Scientist: The target is a Bacillus protein containing a pleckstrin homology (PH) domain, and our sequence may cover just one domain. The site spans several strands and nearby loops, and the binder is a nanobody.

Target: MKEATIVKEYEMKCKEHILTPTKFPFEIQQFHGYIYNDNLELRYYNENISGILKITVSPVHNKLDQYVHKGTKFYNFKNNMKALYNPHFNLAYELLFQKDGFQYKIAIGNKLHIKREFNVNDLIQIAESMN

Starting nanobody: QVQLQESGGGLVQPGGSLRLSCAASGSIFNIDTMGWYRQAPGKQRELVAAISIEGKTLYADSVKGRFTISRDNAKNTVYLQMNSLKPEDTAVYYCTAFDNRKNEYYWGQGTQVTVSS

In silico complex, binder last:
């Protein structure tokens, strides 16, 4: 209800289909979503591990190559799409990809708070599930 | 409803030191992680250091051994001791704080650090 409603609202505004996840790295206990500054933000919570999955959808401003710096890596996933992973420079595990004029940021955090370890494969599985 | 007040930025010569402070006020009962990000012109904002309420720390490789993050939980204040400063450390430094009940990050307005001869 909340997820489908806010995603539909954003899709009507931008007139494009927006990918949302169908697989999650942990049980989802709460969801919050909102639209700000032309972005859609989807937050999925698990209190047992103090975990947050955040997906931010935004209009593309730059090609993925412009986000490359020391420690970033590209991964291929479904349909010849590329994702950018940066393992070293944030409080969250982050994966970026772009489709149909939108950038998707998949983030699991906070690394100092969350009571479980994650890796790039966890983020890729989420990205693979998005339709 | 969390305000972050940064201080301690400025101009310093290479090899010098600065100490940044950031005090959290307002609805602070659930603040856990506090830390510092920085952003140089034309670059992405990057994590510098963070510290949890239990004292667990994380440092960017570029600052390990030179910067030390600490906090005073009674004052809800985080500190960044920056030693052996290099021109590459020049950036706006932003304080951040994580509220573990709302699962939200709050940001300060930033303080300029300039390392130049």

Colleague: Every structure and binding outcome here is a computer prediction, with nothing measured. Numbering runs sequentially along each chain, without an antibody scheme.

Scientist: What about the nanobody mutant with valine in place of Ala50, glutamate in place of Lys102 and tyrosine in place of Asn103?

Colleague: It is predicted to bind worse. Originally, Ala50 in CDR2 rests on target Leu91, while in CDR3 Lys102 grazes target Arg43 and Tyr45, and Asn103 meets target Tyr45 and Ile52. The mutant has no reliable pose to explain the loss.

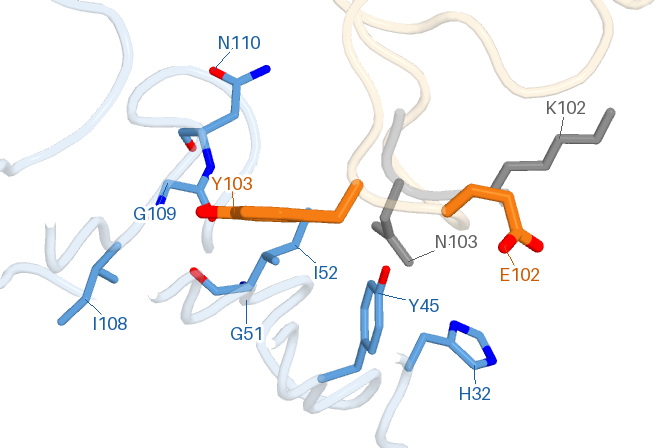
Tyr103 and Glu102 overlaid on the earlier pose near target Tyr45 and Ile52, with old side chains gray, new ones orange and target residues blue. In every panel, a dashed line is a polar contact in that particular model; the text counts only contacts that most of the models share.

Scientist: Isoleucine in place of Ser52, in CDR2?

Colleague: Predicted binding hardly changes. Serine brushes target Leu112, whereas isoleucine lies against both Leu112 and His113. Lost contacts from Ala50 to target Leu91 and Phe98 to target His113 may offset that.

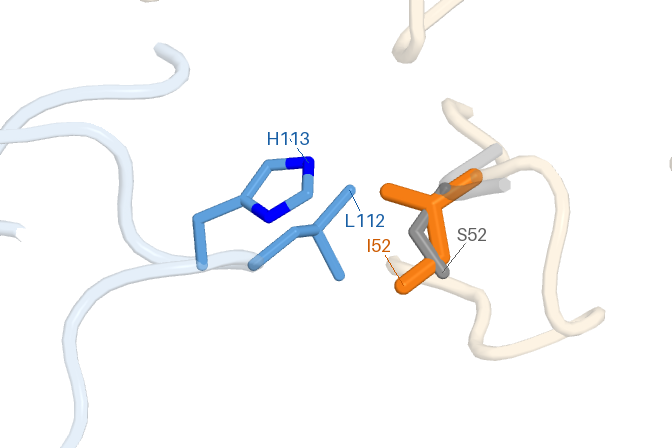
Isoleucine at 52 with target Leu112 and His113.

Scientist: Leucine in place of Ala50, glutamine in place of Asn100 and valine in place of Lys102?

Colleague: The calculation strongly disfavors it. Asn100 in CDR3 normally touches target His113, and leucine might crowd target Leu91, but the placement is too uncertain to tell.

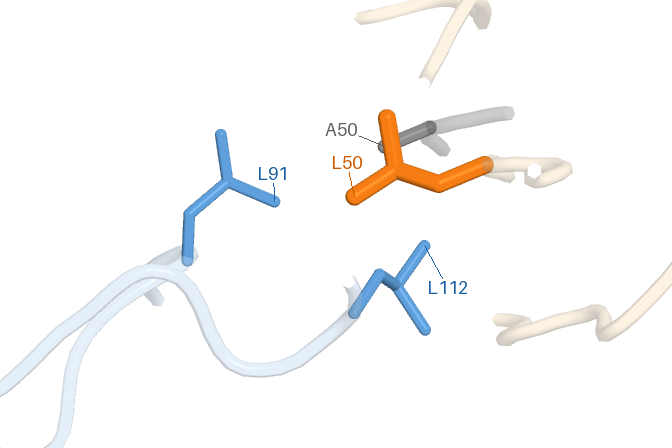
Leucine at 50 with target Leu91 and Leu112.

Scientist: Alanine in place of Ser52, with phenylalanine in place of both Leu58 and Tyr105?

Colleague: That is predicted to diminish binding sharply. In the working design, Leu58 in CDR2 leans on target Leu112, and Tyr105 in CDR3 on target Leu91. Both stay hydrophobic, yet no convincing pose emerges.

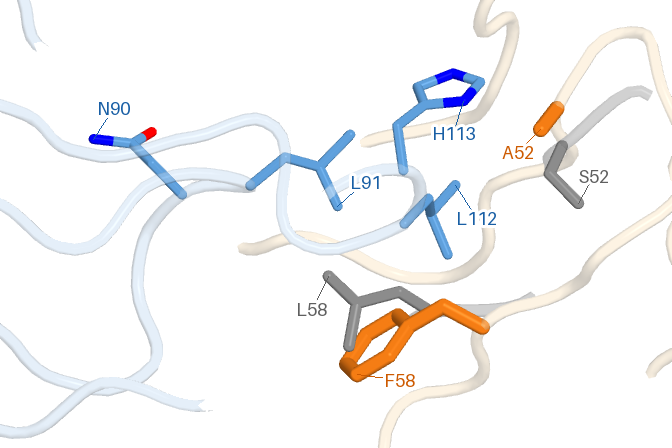
Phe58 and Ala52 with target Leu91 and Leu112.

Scientist: The same two phenylalanines, with threonine in place of Ala50?

Colleague: This mutant is predicted to bind far worse, again without a trustworthy pose. The shared swaps are suspects, though neither is isolated.

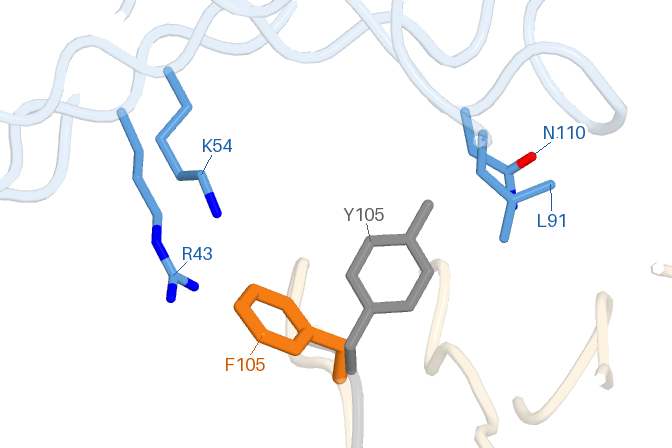
Phe105 overlaid on the earlier pose near target Lys54 and Leu91.

Scientist: Glutamate in place of Tyr105?

Colleague: The calculation is about indifferent. Glutamate finds no lasting partner, and Phe98 leaves target His113. The ring's contact with target Leu91 seems dispensable in this design.

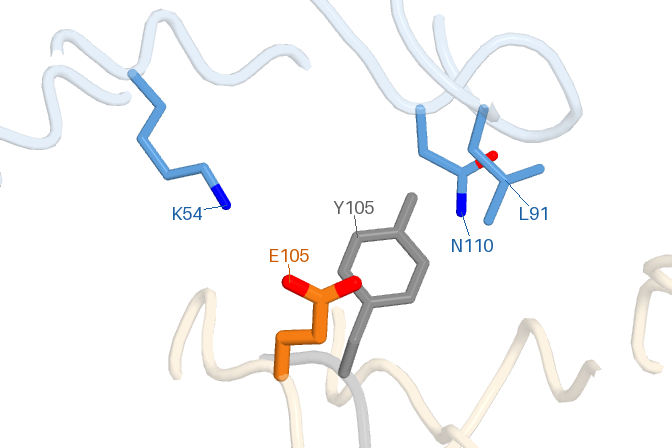
Glutamate at 105 with target Lys54 and Leu91.

Scientist: Glycine in place of Leu58?

Colleague: It is heavily disfavored by the calculation, with no dependable pose. Glycine removes the side chain covering target Leu112 and may also loosen the nanobody's backbone.

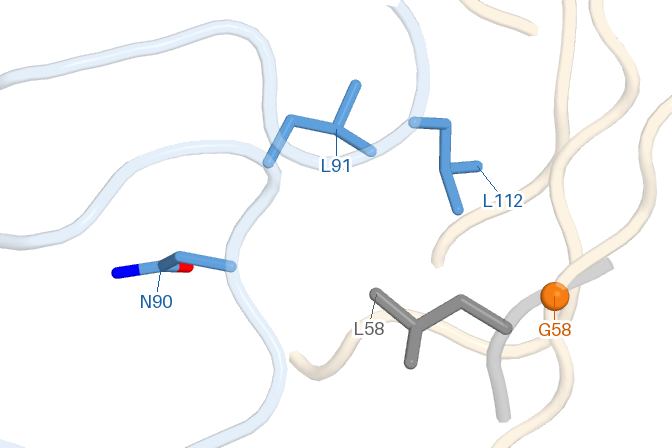
Glycine at 58 with target Leu91 and Leu112.

Scientist: Serine in place of Thr33, tyrosine in place of Ile51 and leucine in place of Tyr105?

Colleague: Much worse binding is predicted. Thr33 in CDR1 ordinarily touches target Leu91 and hydrogen-bonds to Asn110, while Ile51 in CDR2 skims target Leu112. Without a credible pose, the cause stays open.

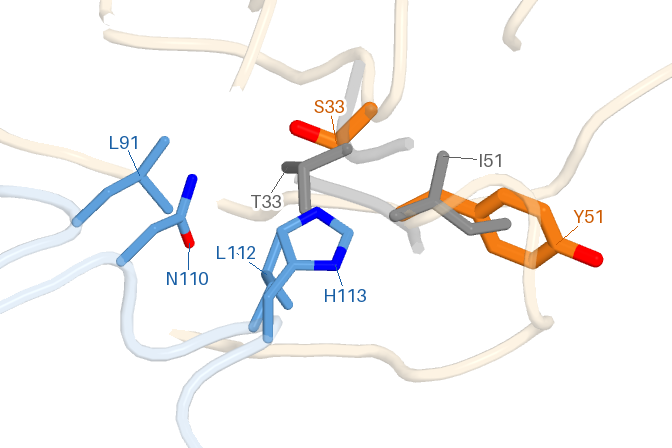
Ser33 and Tyr51 with target Leu91, Asn110 and Leu112.

Scientist: Asparagine in place of Asp32, tyrosine in place of Arg101 and aspartate in place of Glu104?

Colleague: This is predicted to boost binding greatly, and becomes the working design. Asn32 in CDR1 keeps the hydrogen bond to target His113 and adds packing. In CDR3, where arginine had no steady partner, Tyr101 lies against target Tyr45 and makes a backbone hydrogen bond with it. Residue 104 moves from the edge of target Arg43 to that of Lys54.

The pose shifts too. Framework Tyr37 trades target Asn90 for the backbone of Phe89, and framework Gln44 reaches target His69 and the backbone of Gln66. No single swap can take the credit.

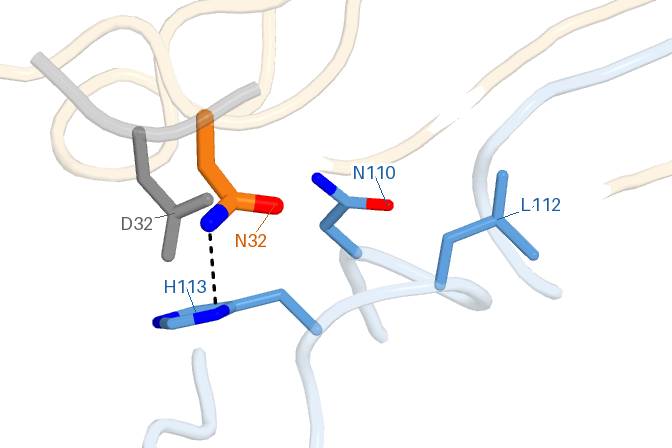
Asparagine at 32 with target Asn110 and His113.

Scientist: Valine in place of Ile51, with tyrosine in place of both Phe98 and Asn100?

Colleague: The mutant is predicted to bind much worse. Val51 still skims target Leu112, but residue 98 loses target Leu91, and residue 100 loses its hydrogen bond and packing with target Asn110. Both new framework hydrogen bonds also vanish. Perhaps the larger side chains fit poorly around Asn110.

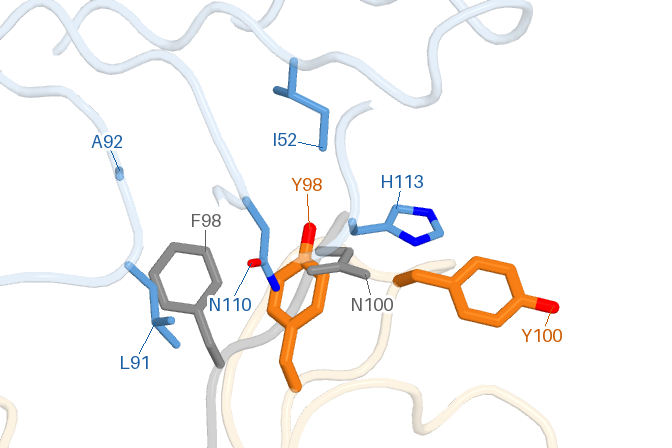
Tyr98 and Tyr100 with target Leu91, Asn110 and His113.

Scientist: Threonine in place of Ile51?

Colleague: Predicted binding stays about level, so we keep isoleucine. Either residue only grazes target Leu112, which may explain the tolerance, although Asn100 loses packing against target Asn110.

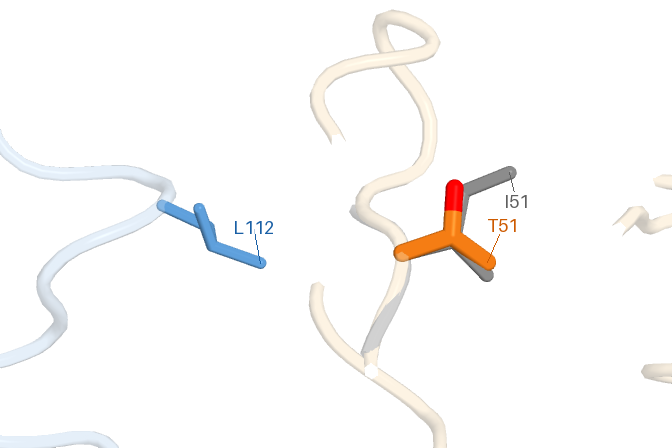
Threonine at 51 with target Leu112.

Scientist: Glycine in place of Glu54, glutamate in place of Leu58 and arginine in place of Tyr101?

Colleague: The calculation disfavors it. Residue 54 in CDR2 loses its faint contact with target Leu112 and His113, though Glu58 still reaches Leu112. Arg101 keeps the target Tyr45 contacts and adds a hydrogen bond to Gln30, so those contacts don't require tyrosine. The cost may lie in Asn100 leaving target Asn110 and Gln44 losing its hydrogen bond.

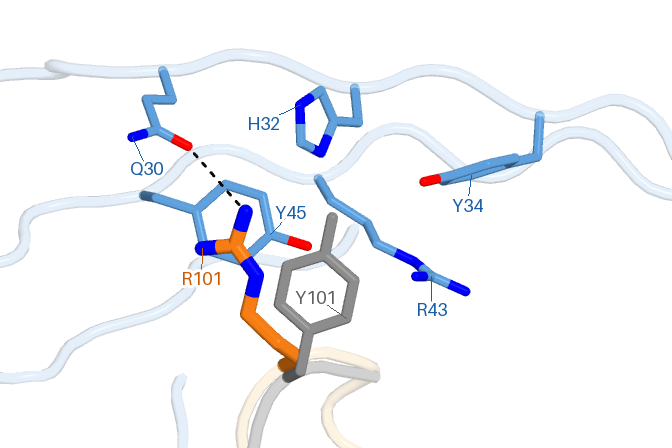
Arginine at 101 with target Gln30 and Tyr45.

Scientist: Tyrosine in place of Thr33?

Colleague: A steep drop in binding is predicted, and the pose becomes uncertain. Threonine's hydroxyl bonds to target Asn110 from close to the backbone, a geometry that a long aromatic side chain probably cannot reproduce.

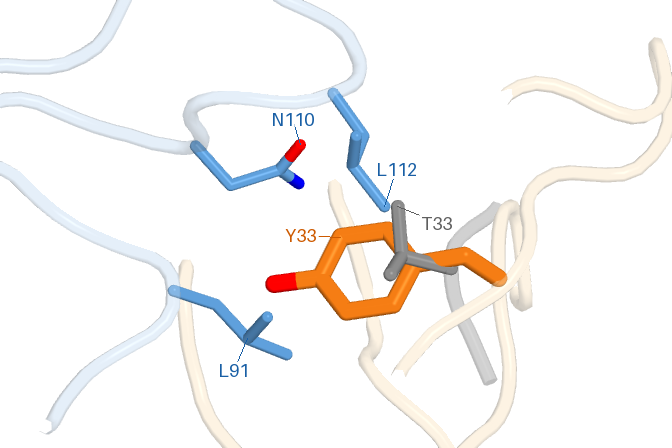
Tyrosine at 33 with target Leu91 and Asn110.

Scientist: Tryptophan in place of Thr33, with phenylalanine in place of both Tyr101 and Tyr105?

Colleague: It too is predicted to bind far worse, with no reliable pose. Bulk at 33 could suffice, but the swaps also remove two hydroxyls, and Tyr105 hydrogen-bonds to the backbone of target Leu91 in the working design.

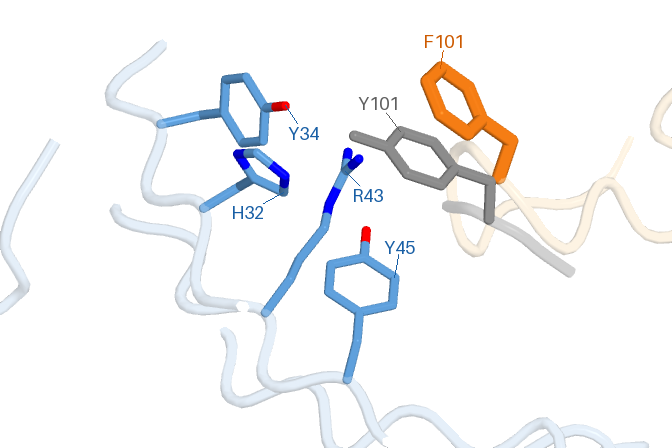
Phe101 overlaid on the earlier pose near target His32 and Tyr45.

Scientist: Alanine in place of Ser52, by itself?

Colleague: That is predicted to diminish binding. Both residues sit against target Leu112, so the contacts don't explain it.

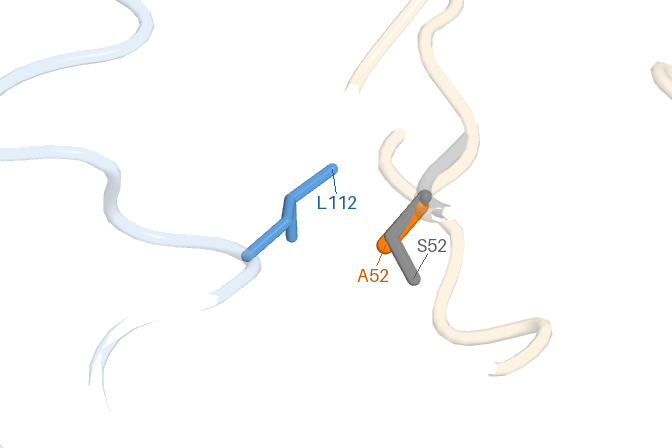
Alanine at 52 with target Leu112.

Scientist: Tryptophan in place of Asn103?

Colleague: It is disfavored by the calculation. Asparagine touches target Ile52 and Lys54, with a backbone hydrogen bond to the latter. Tryptophan extends to target Ala92, Ala107, Ile108 and Gly109, but that bond disappears, as do framework contacts with target Phe89, Gln66 and His69. The large ring may fill this patch by displacing the nanobody.

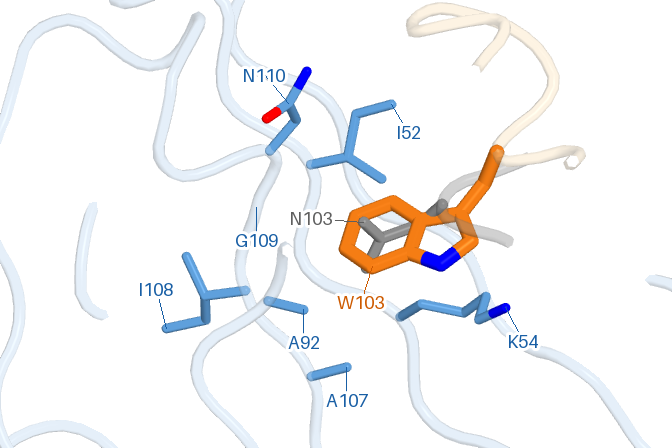
Tryptophan at 103 with target Ile52, Lys54 and Ala107.

Scientist: Leucine in place of Asn103?

Colleague: This mutant is predicted to bind better and becomes the working design. Leucine retains asparagine's contacts, including the backbone bond, and adds target Ala107, Gly109 and Asn110. Glu54 also gains a hydrogen bond to target His113, though Asn100 loses some packing. A medium hydrophobic side chain apparently suits this largely nonpolar patch without crowding it.

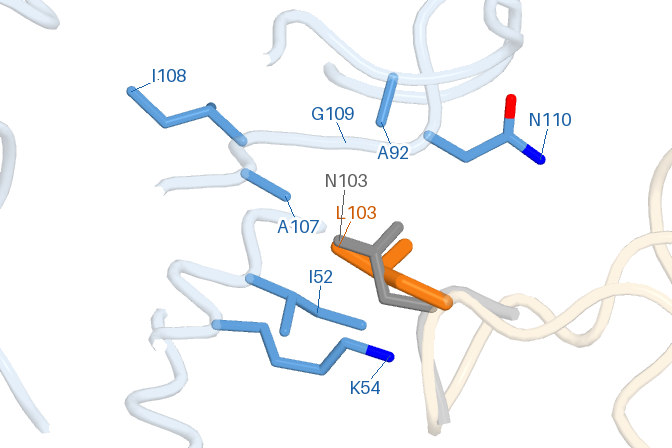
Leucine at 103 with target Ile52, Ala107 and Gly109.

Scientist: Arginine in place of each of Asn100, Tyr101 and Lys102?

Colleague: Worse binding is predicted. Residue 100 loses its hydrogen bond to target Asn110, and residue 101 trades one to target His32 for a salt bridge with Glu47. Arg102 approaches target Arg43, where like charges may repel. Asn32 and Glu54 also lose their bonds to target His113.

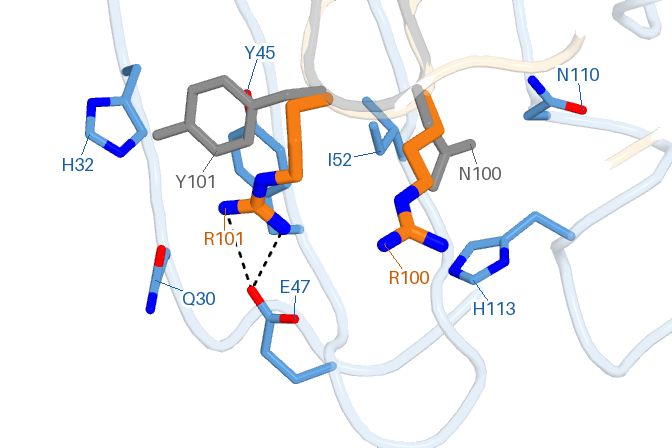
Arg100 and Arg101 with target Glu47, Asn110 and His113.

Scientist: Which design is best overall?

Colleague: The one carrying Asn32, Tyr101, Leu103 and Asp104, which has a confidently modelled interface and is predicted to bind far better than the start.

Final nanobody: QVQLQESGGGLVQPGGSLRLSCAASGSIFNINTMGWYRQAPGKQRELVAAISIEGKTLYADSVKGRFTISRDNAKNTVYLQMNSLKPEDTAVYYCTAFDNYKLDYYWGQGTQVTVSS

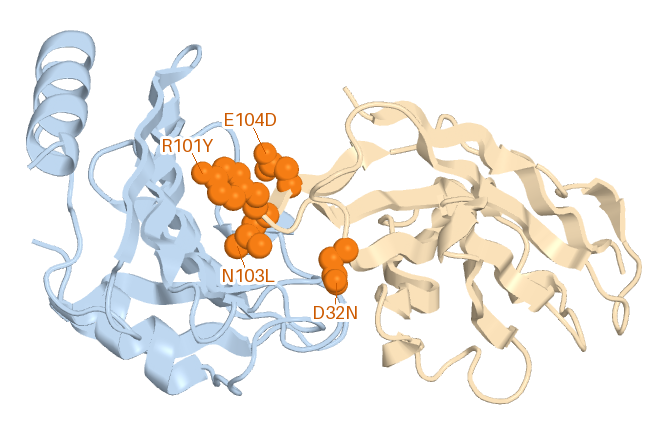
The final complex, target pale blue and nanobody pale orange, with changed side chains as orange spheres.

Scientist: So what does this target want?

Colleague: The predictions favor compact polar residues around target Asn110 and His113: the nanobody's Thr33, Asn32 and Asn100. They favor a medium hydrophobe at 103 beside target Ile52 and Ala107, with backbone hydrogen bonds tying CDR3 to target Tyr45 and Lys54. Tyr101 and Asp104, which finally forms a salt bridge with target Lys54, fit there, though neither is tested alone.

Leu47, Phe98 and Tyr105 cover target Leu91, while Tyr37 and Gln44 hold the framework against the target's loops. Keep serine at 52 and a substantial side chain at 58. The calculations argue against large rings at 33 or 103, alanine at 52, glycine at 58 and, less certainly, clustered arginines in CDR3. Extra contacts seem to help only when the surrounding hydrogen bonds survive.